Q: The target is a gamma-glutamylcyclotransferase AIG2-like domain-containing protein from unclassified Acidobacteriota.

Target sequence: MSRASEKLFVYGTLRRGHVLHSRLVKMNAKYLGSGRIGGALFDLGKYPGAFPSGSRRSRIHGELYELASPEDQLKALDRLEEYFPKRPRASLFVRRRATVHLNGGRRVRAWVYFLPKRPSKAQMIAGDDYSKPGRARS

Starting nanobody, numbered sequentially: QVKLEESGGGLVQAGGSLRLSCAASGRPFGLRSMGWFRQTPGKERELVAAIRYIDGITHYADSVKGRFTISRDNAKSTVYLQMNSLKPEDTAVYYCAAAYSLTDPAYWGPGTQVTVSS

A: All structures and binding outcomes here are computed predictions, untested by experiment.

Q: The nanobody's Gly30 makes a backbone hydrogen bond with target Lys46, and its Tyr53 rests against that lysine. Is Gly30Arg+Tyr53Asp predicted to make a stronger partner than the starting baseline?

A: No, a far weaker one, with no reliable placement. Arginine may crowd the close backbone approach, but either swap could be responsible.

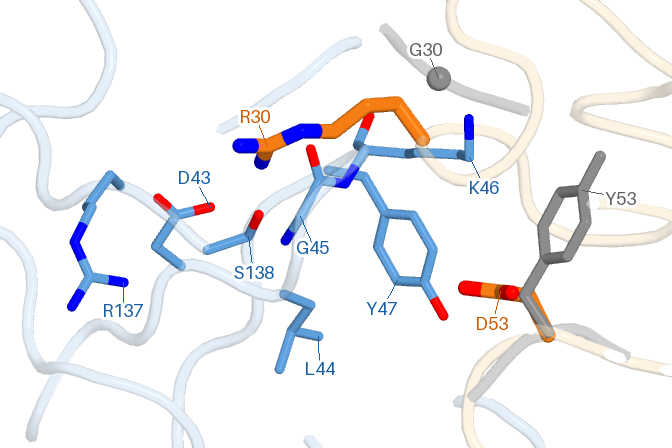
Gly30Arg+Tyr53Asp overlaid on the baseline pose near target Lys46 and Tyr47, with old side chains gray, new ones orange and target residues blue. Throughout, dashed lines are the polar contacts of just the one model drawn; the text counts only contacts that most of the models share.

Q: Binder Arg32 forms a salt bridge with target Glu81, hydrogen-bonds to Leu80's backbone and lies against Tyr47 and Leu92. Binder Tyr100 covers target Val19 and Leu20, while Pro28 and Tyr53 meet Lys46. True or false: Pro28Gln+Arg32Asn+Tyr53Met+Tyr100Leu lowers predicted binding.

A: True, sharply, and the docking becomes uncertain. Asparagine lacks arginine's reach and charge, one plausible cause among several.

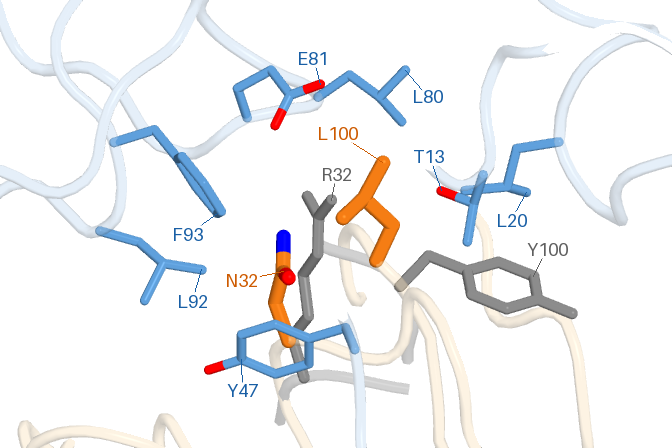
Arg32Asn and Tyr100Leu near target Leu20, Tyr47 and Glu81.

Q: Besides Tyr100's contacts, binder Ile57 sits on target Ala90, Arg27 grazes Lys46, and Ile54 brushes Leu44, Tyr47 and Leu92. True or false: Arg27Ser+Ile54Leu+Ile57Ala+Tyr100Asp strengthens modelled binding.

A: False; it gets much weaker, with no dependable pose. Aspartate probably suits the hydrophobic Val19 and Leu20 patch poorly.

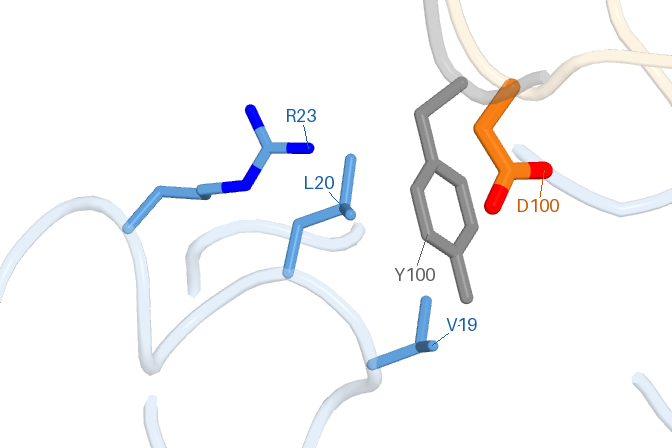
Tyr100Asp beside target Val19, Leu20 and Arg23.

Q: Gly30Ser+Arg32Ile changes the partners of target Lys46 and Glu81. Should we expect a stronger binder?

A: No, a far weaker one that finds no clear position. Isoleucine cannot supply the salt bridge, and serine may contribute too.

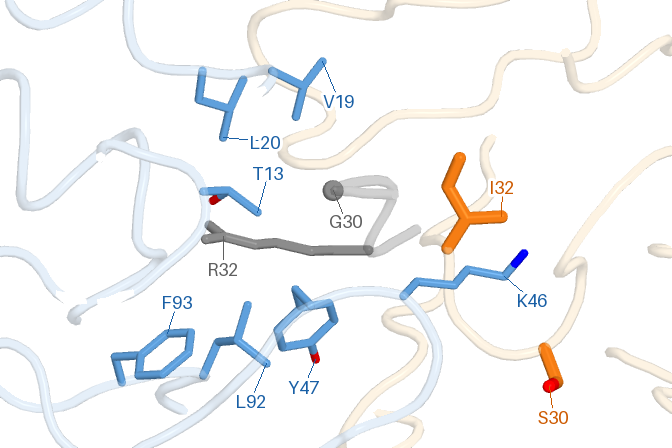
Gly30Ser+Arg32Ile overlaid on the baseline pose near target Lys46, Tyr47 and Leu92.

Q: Binder Arg52 pairs with target Glu82, hydrogen-bonds to Ala90's backbone and touches Leu92. True or false: Arg52Tyr+Tyr100Phe, which also alters the ring on Val19 and Leu20, falls below the baseline.

A: True; predicted binding drops steeply and the arrangement is unresolved. Phenylalanine keeps the ring, so losing arginine's charge seems the likelier cause.

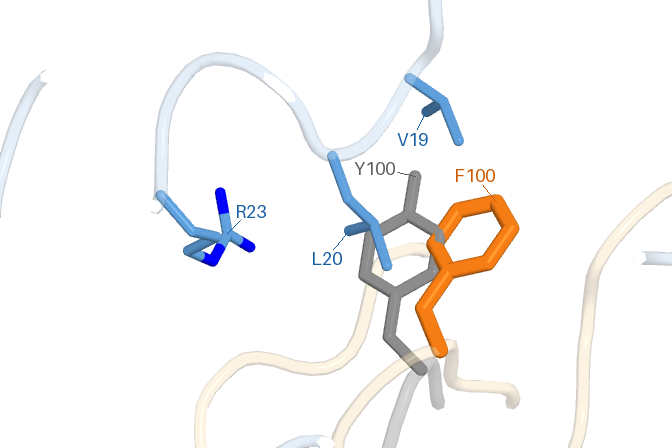
Tyr100Phe overlaid on the baseline pose beside target Val19, Leu20 and Arg23.

Q: Binder Leu102 lies against target Glu82 and hydrogen-bonds to it through the backbone. True or false: Arg52His+Tyr53Gln+Tyr100Val+Leu102Pro strengthens predicted binding.

A: False; it weakens greatly, leaving no trustworthy complex. Proline has no backbone NH and histidine is short and mostly neutral, so both links to Glu82 may suffer.

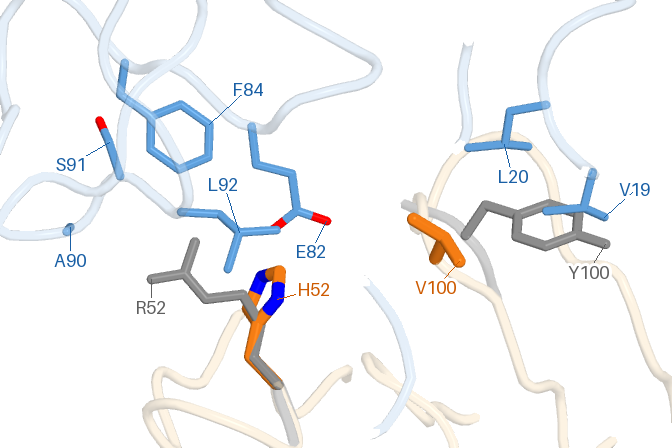
Arg52His and Tyr100Val overlaid on the baseline pose near target Leu20, Glu82 and Leu92.

Q: Binder Leu31, next to Gly30, only skims target Lys46 and Tyr47. Does Gly30Trp+Leu31Glu make a stronger partner in the model?

A: No, a much weaker one, without a convincing fit. Tryptophan may be too bulky where the backbones meet, though glutamate's role is unknown.

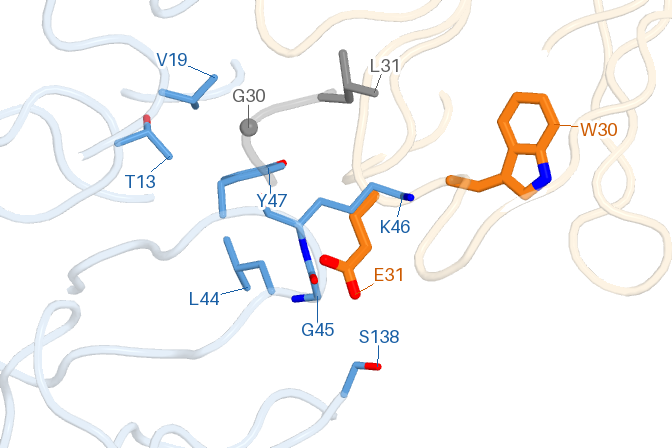
Gly30Trp+Leu31Glu overlaid on the baseline pose near target Lys46 and Tyr47.

Q: Binder Phe29 contacts target Lys46 and Arg135, and Ser101 contacts Leu80 and Glu82. True or false: Phe29Trp+Gly30Leu+Ser101Asn+Leu102Ile reduces computed binding.

A: True, heavily, and the pose is in doubt. Again Gly30 gains a side chain, suggesting that this loop needs glycine's small size or flexibility.

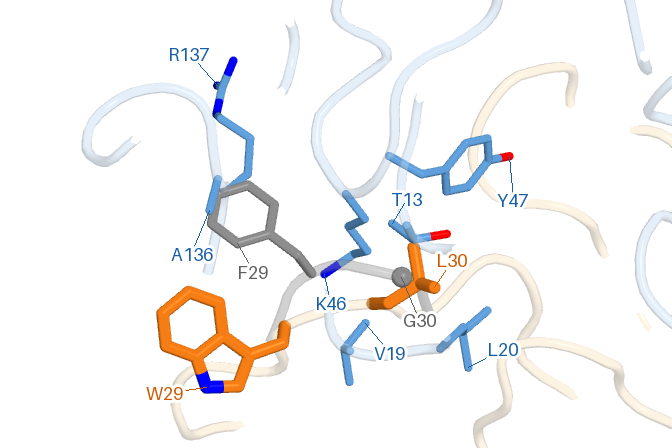
Phe29Trp and Gly30Leu near target Lys46, Tyr47 and Arg137.

Q: Binder Tyr53 leans on target Lys46, and Leu102 on Glu82. True or false: Tyr53Trp+Leu102Arg strengthens predicted binding.

A: True, it improves, and this becomes the baseline. Arg102 keeps the backbone bond to Glu82 and lies against target Phe84, while Trp53 has no persistent contact. Arginine stacks well on aromatic rings, which may help, but neither swap is isolated.

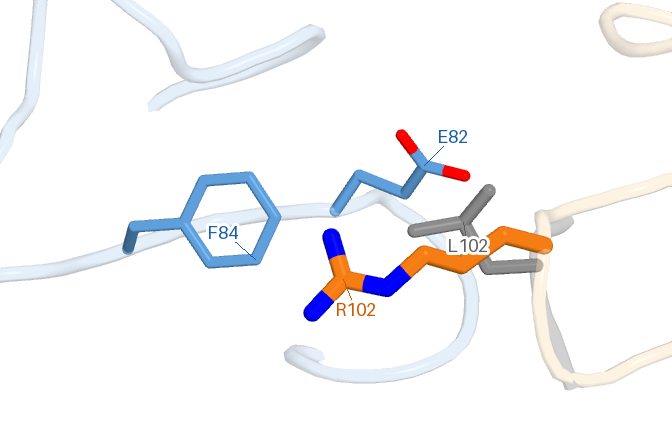
Leu102Arg beside target Glu82 and Phe84.

Q: Alongside Arg102's contacts, binder Asp104 forms a salt bridge with target Arg23 and touches Leu80. Is Arg102Gly+Asp104Asn expected to give a stronger partner?

A: No, a far weaker one that cannot be placed reliably. Removing both the side chain on Phe84 and the charge facing Arg23 probably loosens CDR3.

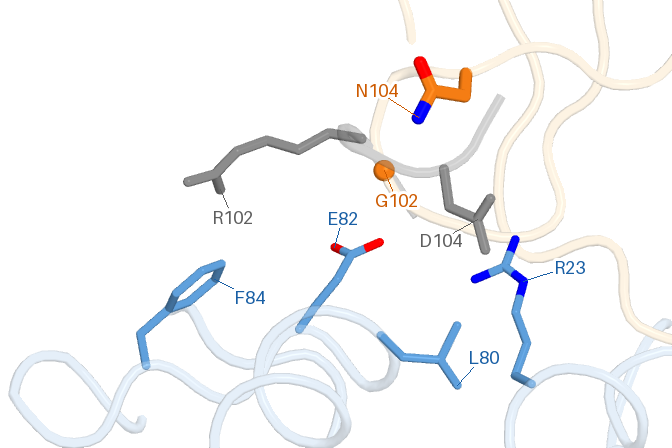
Arg102Gly+Asp104Asn near target Arg23, Glu82 and Phe84.

Q: Binder Phe29 now meets target Arg137, while Gly30, Arg32 and Arg52 still hold Lys46, Glu81 and Glu82. True or false: Phe29Tyr+Gly30Asp+Arg32Glu+Arg52Tyr weakens modelled binding.

A: True, severely, with no credible docking. Neither glutamate salt bridge can survive, and Glu32 would likely repel target Glu81.

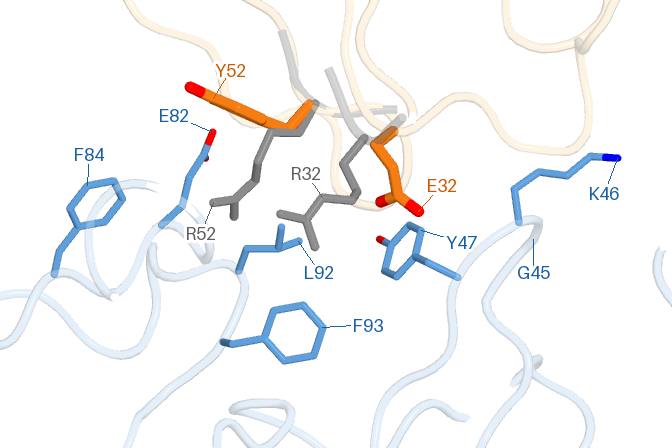
Arg32Glu and Arg52Tyr overlaid on the baseline pose near target Tyr47, Glu82 and Leu92.

Q: Binder Phe29 rests on target Arg137, and Leu31 grazes Tyr47. True or false: Phe29Asp+Leu31Val strengthens predicted binding.

A: True, it improves, and both swaps join the baseline. Asp29 only brushes target Val19, Lys46 and Arg137, Val31 still grazes Tyr47, and Arg102 comes near the like-charged target Arg87. Aspartate may suit its basic neighbours, but these contacts don't explain the gain.

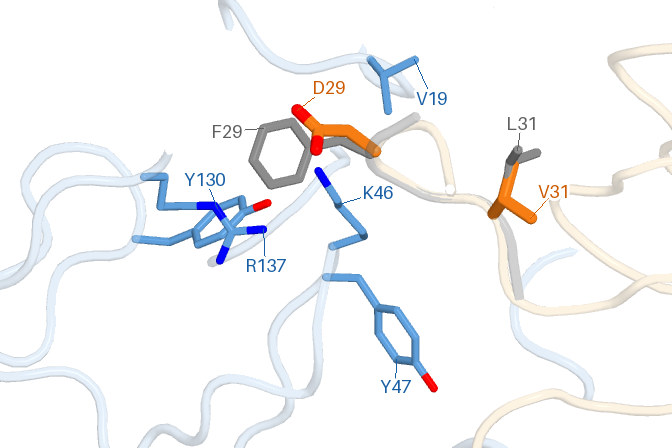
Phe29Asp+Leu31Val near target Lys46, Tyr47 and Arg137.

Q: Binder Tyr100 now covers target Val19, Leu20 and Arg23, while Thr103 skims Arg79. Does Tyr100Leu+Thr103Trp give a stronger predicted partner?

A: No, a much weaker one, its position uncertain. Leucine may cover the patch less well than a ring, or tryptophan may not fit.

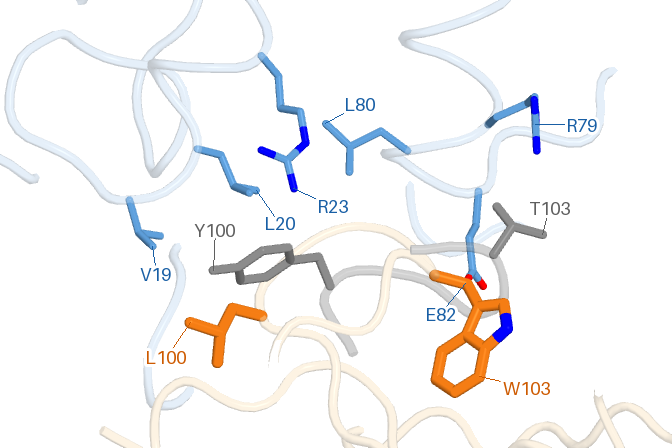
Tyr100Leu+Thr103Trp overlaid on the baseline pose near target Leu20, Arg23 and Arg79.

Q: Binder Pro28 lightly meets target Lys46, and Ile54 sits against Leu44. True or false: Pro28Leu+Ile54Val lowers computed binding.

A: False; it binds about as well, and the baseline stays. Binder Leu28 and Val31 settle against Lys46 while Arg27 leaves it, Val54 touches Leu44 and Tyr47, and Arg102 moves away from Arg87. The contacts seem mostly to be traded.

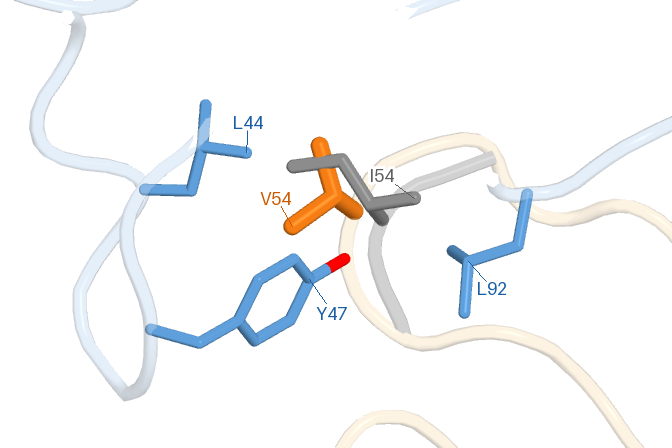
Ile54Val beside target Leu44, Tyr47 and Leu92.

Q: Binder Arg52 and Arg102 both engage target Glu82, with Arg102 also on Phe84. True or false: Arg52Phe+Arg102Asn strengthens modelled binding.

A: False; it falls far, and no pose is dependable. Uncharged leucine was tolerated at 102, so the lost Arg52 salt bridge is the likelier cause.

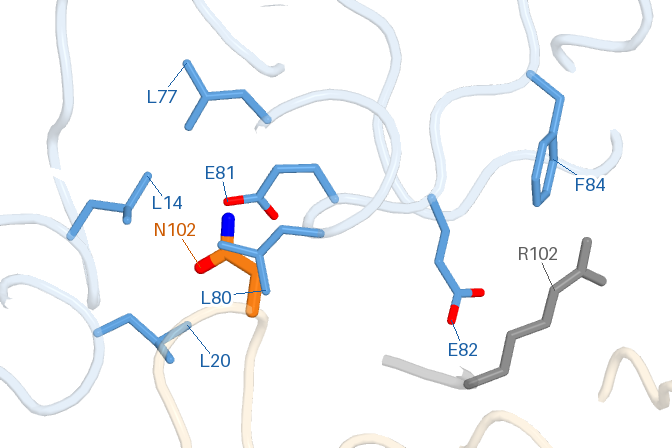
Arg102Asn overlaid on the baseline pose near target Glu82 and Phe84.

Q: Binder Pro28 and Ile54 meet target Lys46 and Leu44, whereas Ala99 and Pro105 have no lasting contact. Is Pro28Leu+Ile54Val+Ala99Met+Pro105Val predicted to make a stronger partner?

A: Yes, a stronger one, which becomes the baseline. Leu28 lies on Lys46 and Val54 on Tyr47, while Arg27 leaves Lys46 and Arg102 leaves Arg87. Pro28Leu+Ile54Val alone was neutral, so the added pair appears to make the difference. Neither Met99 nor Val105 steadily touches the target; they may act by shaping CDR3.

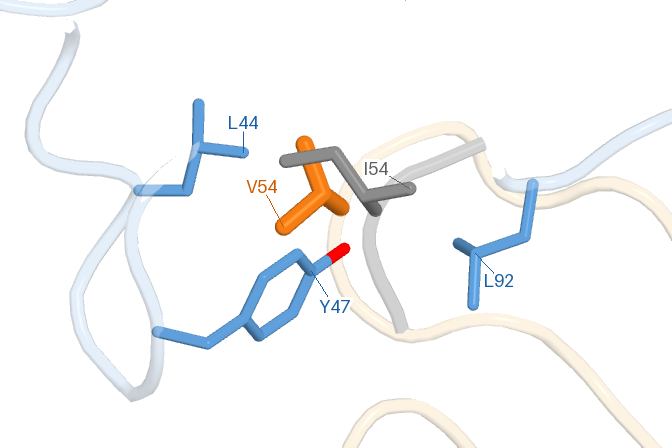
Ile54Val near target Leu44, Tyr47 and Leu92.

Q: Binder Tyr100 spans target Val19, Leu20 and Arg23, and Asp104 pairs with Arg23 and touches Leu80. True or false: Tyr100His+Asp104Arg reduces predicted binding.

A: True, greatly, so the baseline stays. His100 keeps Val19 and Leu20 but loses Arg23, and Arg104 presses against Arg23. Turning attraction into repulsion probably accounts for much of the loss.

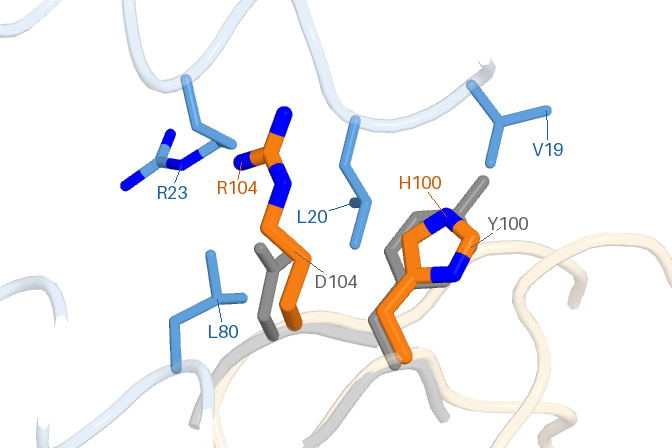
Tyr100His+Asp104Arg near target Val19, Leu20, Arg23 and Leu80.

Q: Which design comes out best overall?

A: The one carrying Pro28Leu+Phe29Asp+Leu31Val+Tyr53Trp+Ile54Val+Ala99Met+Leu102Arg+Pro105Val. It is predicted to bind far better than the start, with a confidently modelled interface in which Trp53 now rests on target Lys46.

Final sequence: QVKLEESGGGLVQAGGSLRLSCAASGRLDGVRSMGWFRQTPGKERELVAAIRWVDGITHYADSVKGRFTISRDNAKSTVYLQMNSLKPEDTAVYYCAAMYSRTDVAYWGPGTQVTVSS

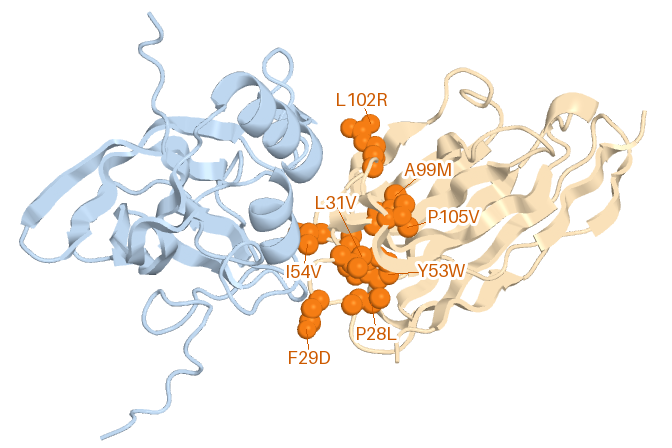
The whole final complex, target pale blue and binder pale orange, with side chains that differ from the start as orange spheres.

Q: What does this target want from a binder?

A: The predictions favor complementary charges: binder Arg32 and Arg52 facing target Glu81 and Glu82, and Asp104 facing Arg23. They also favor glycine at binder position 30 against the Lys46 backbone, tyrosine at 100 over Val19 and Leu20, and keeping Ser101 beside Leu80 and Glu82. At 102, arginine preserves the backbone bond to Glu82 and reaches Phe84.

There is more freedom at the edges, where Leu28, Trp53 and Val54 offer hydrophobic surface to target Lys46 and Tyr47, and at positions with little contact, such as 29, 31, 99 and 105.

The predictions argue against neutralizing or reversing the salt bridges, adding a side chain at 30, or replacing Tyr100. Since every variant combines swaps, each single-residue preference remains an inference.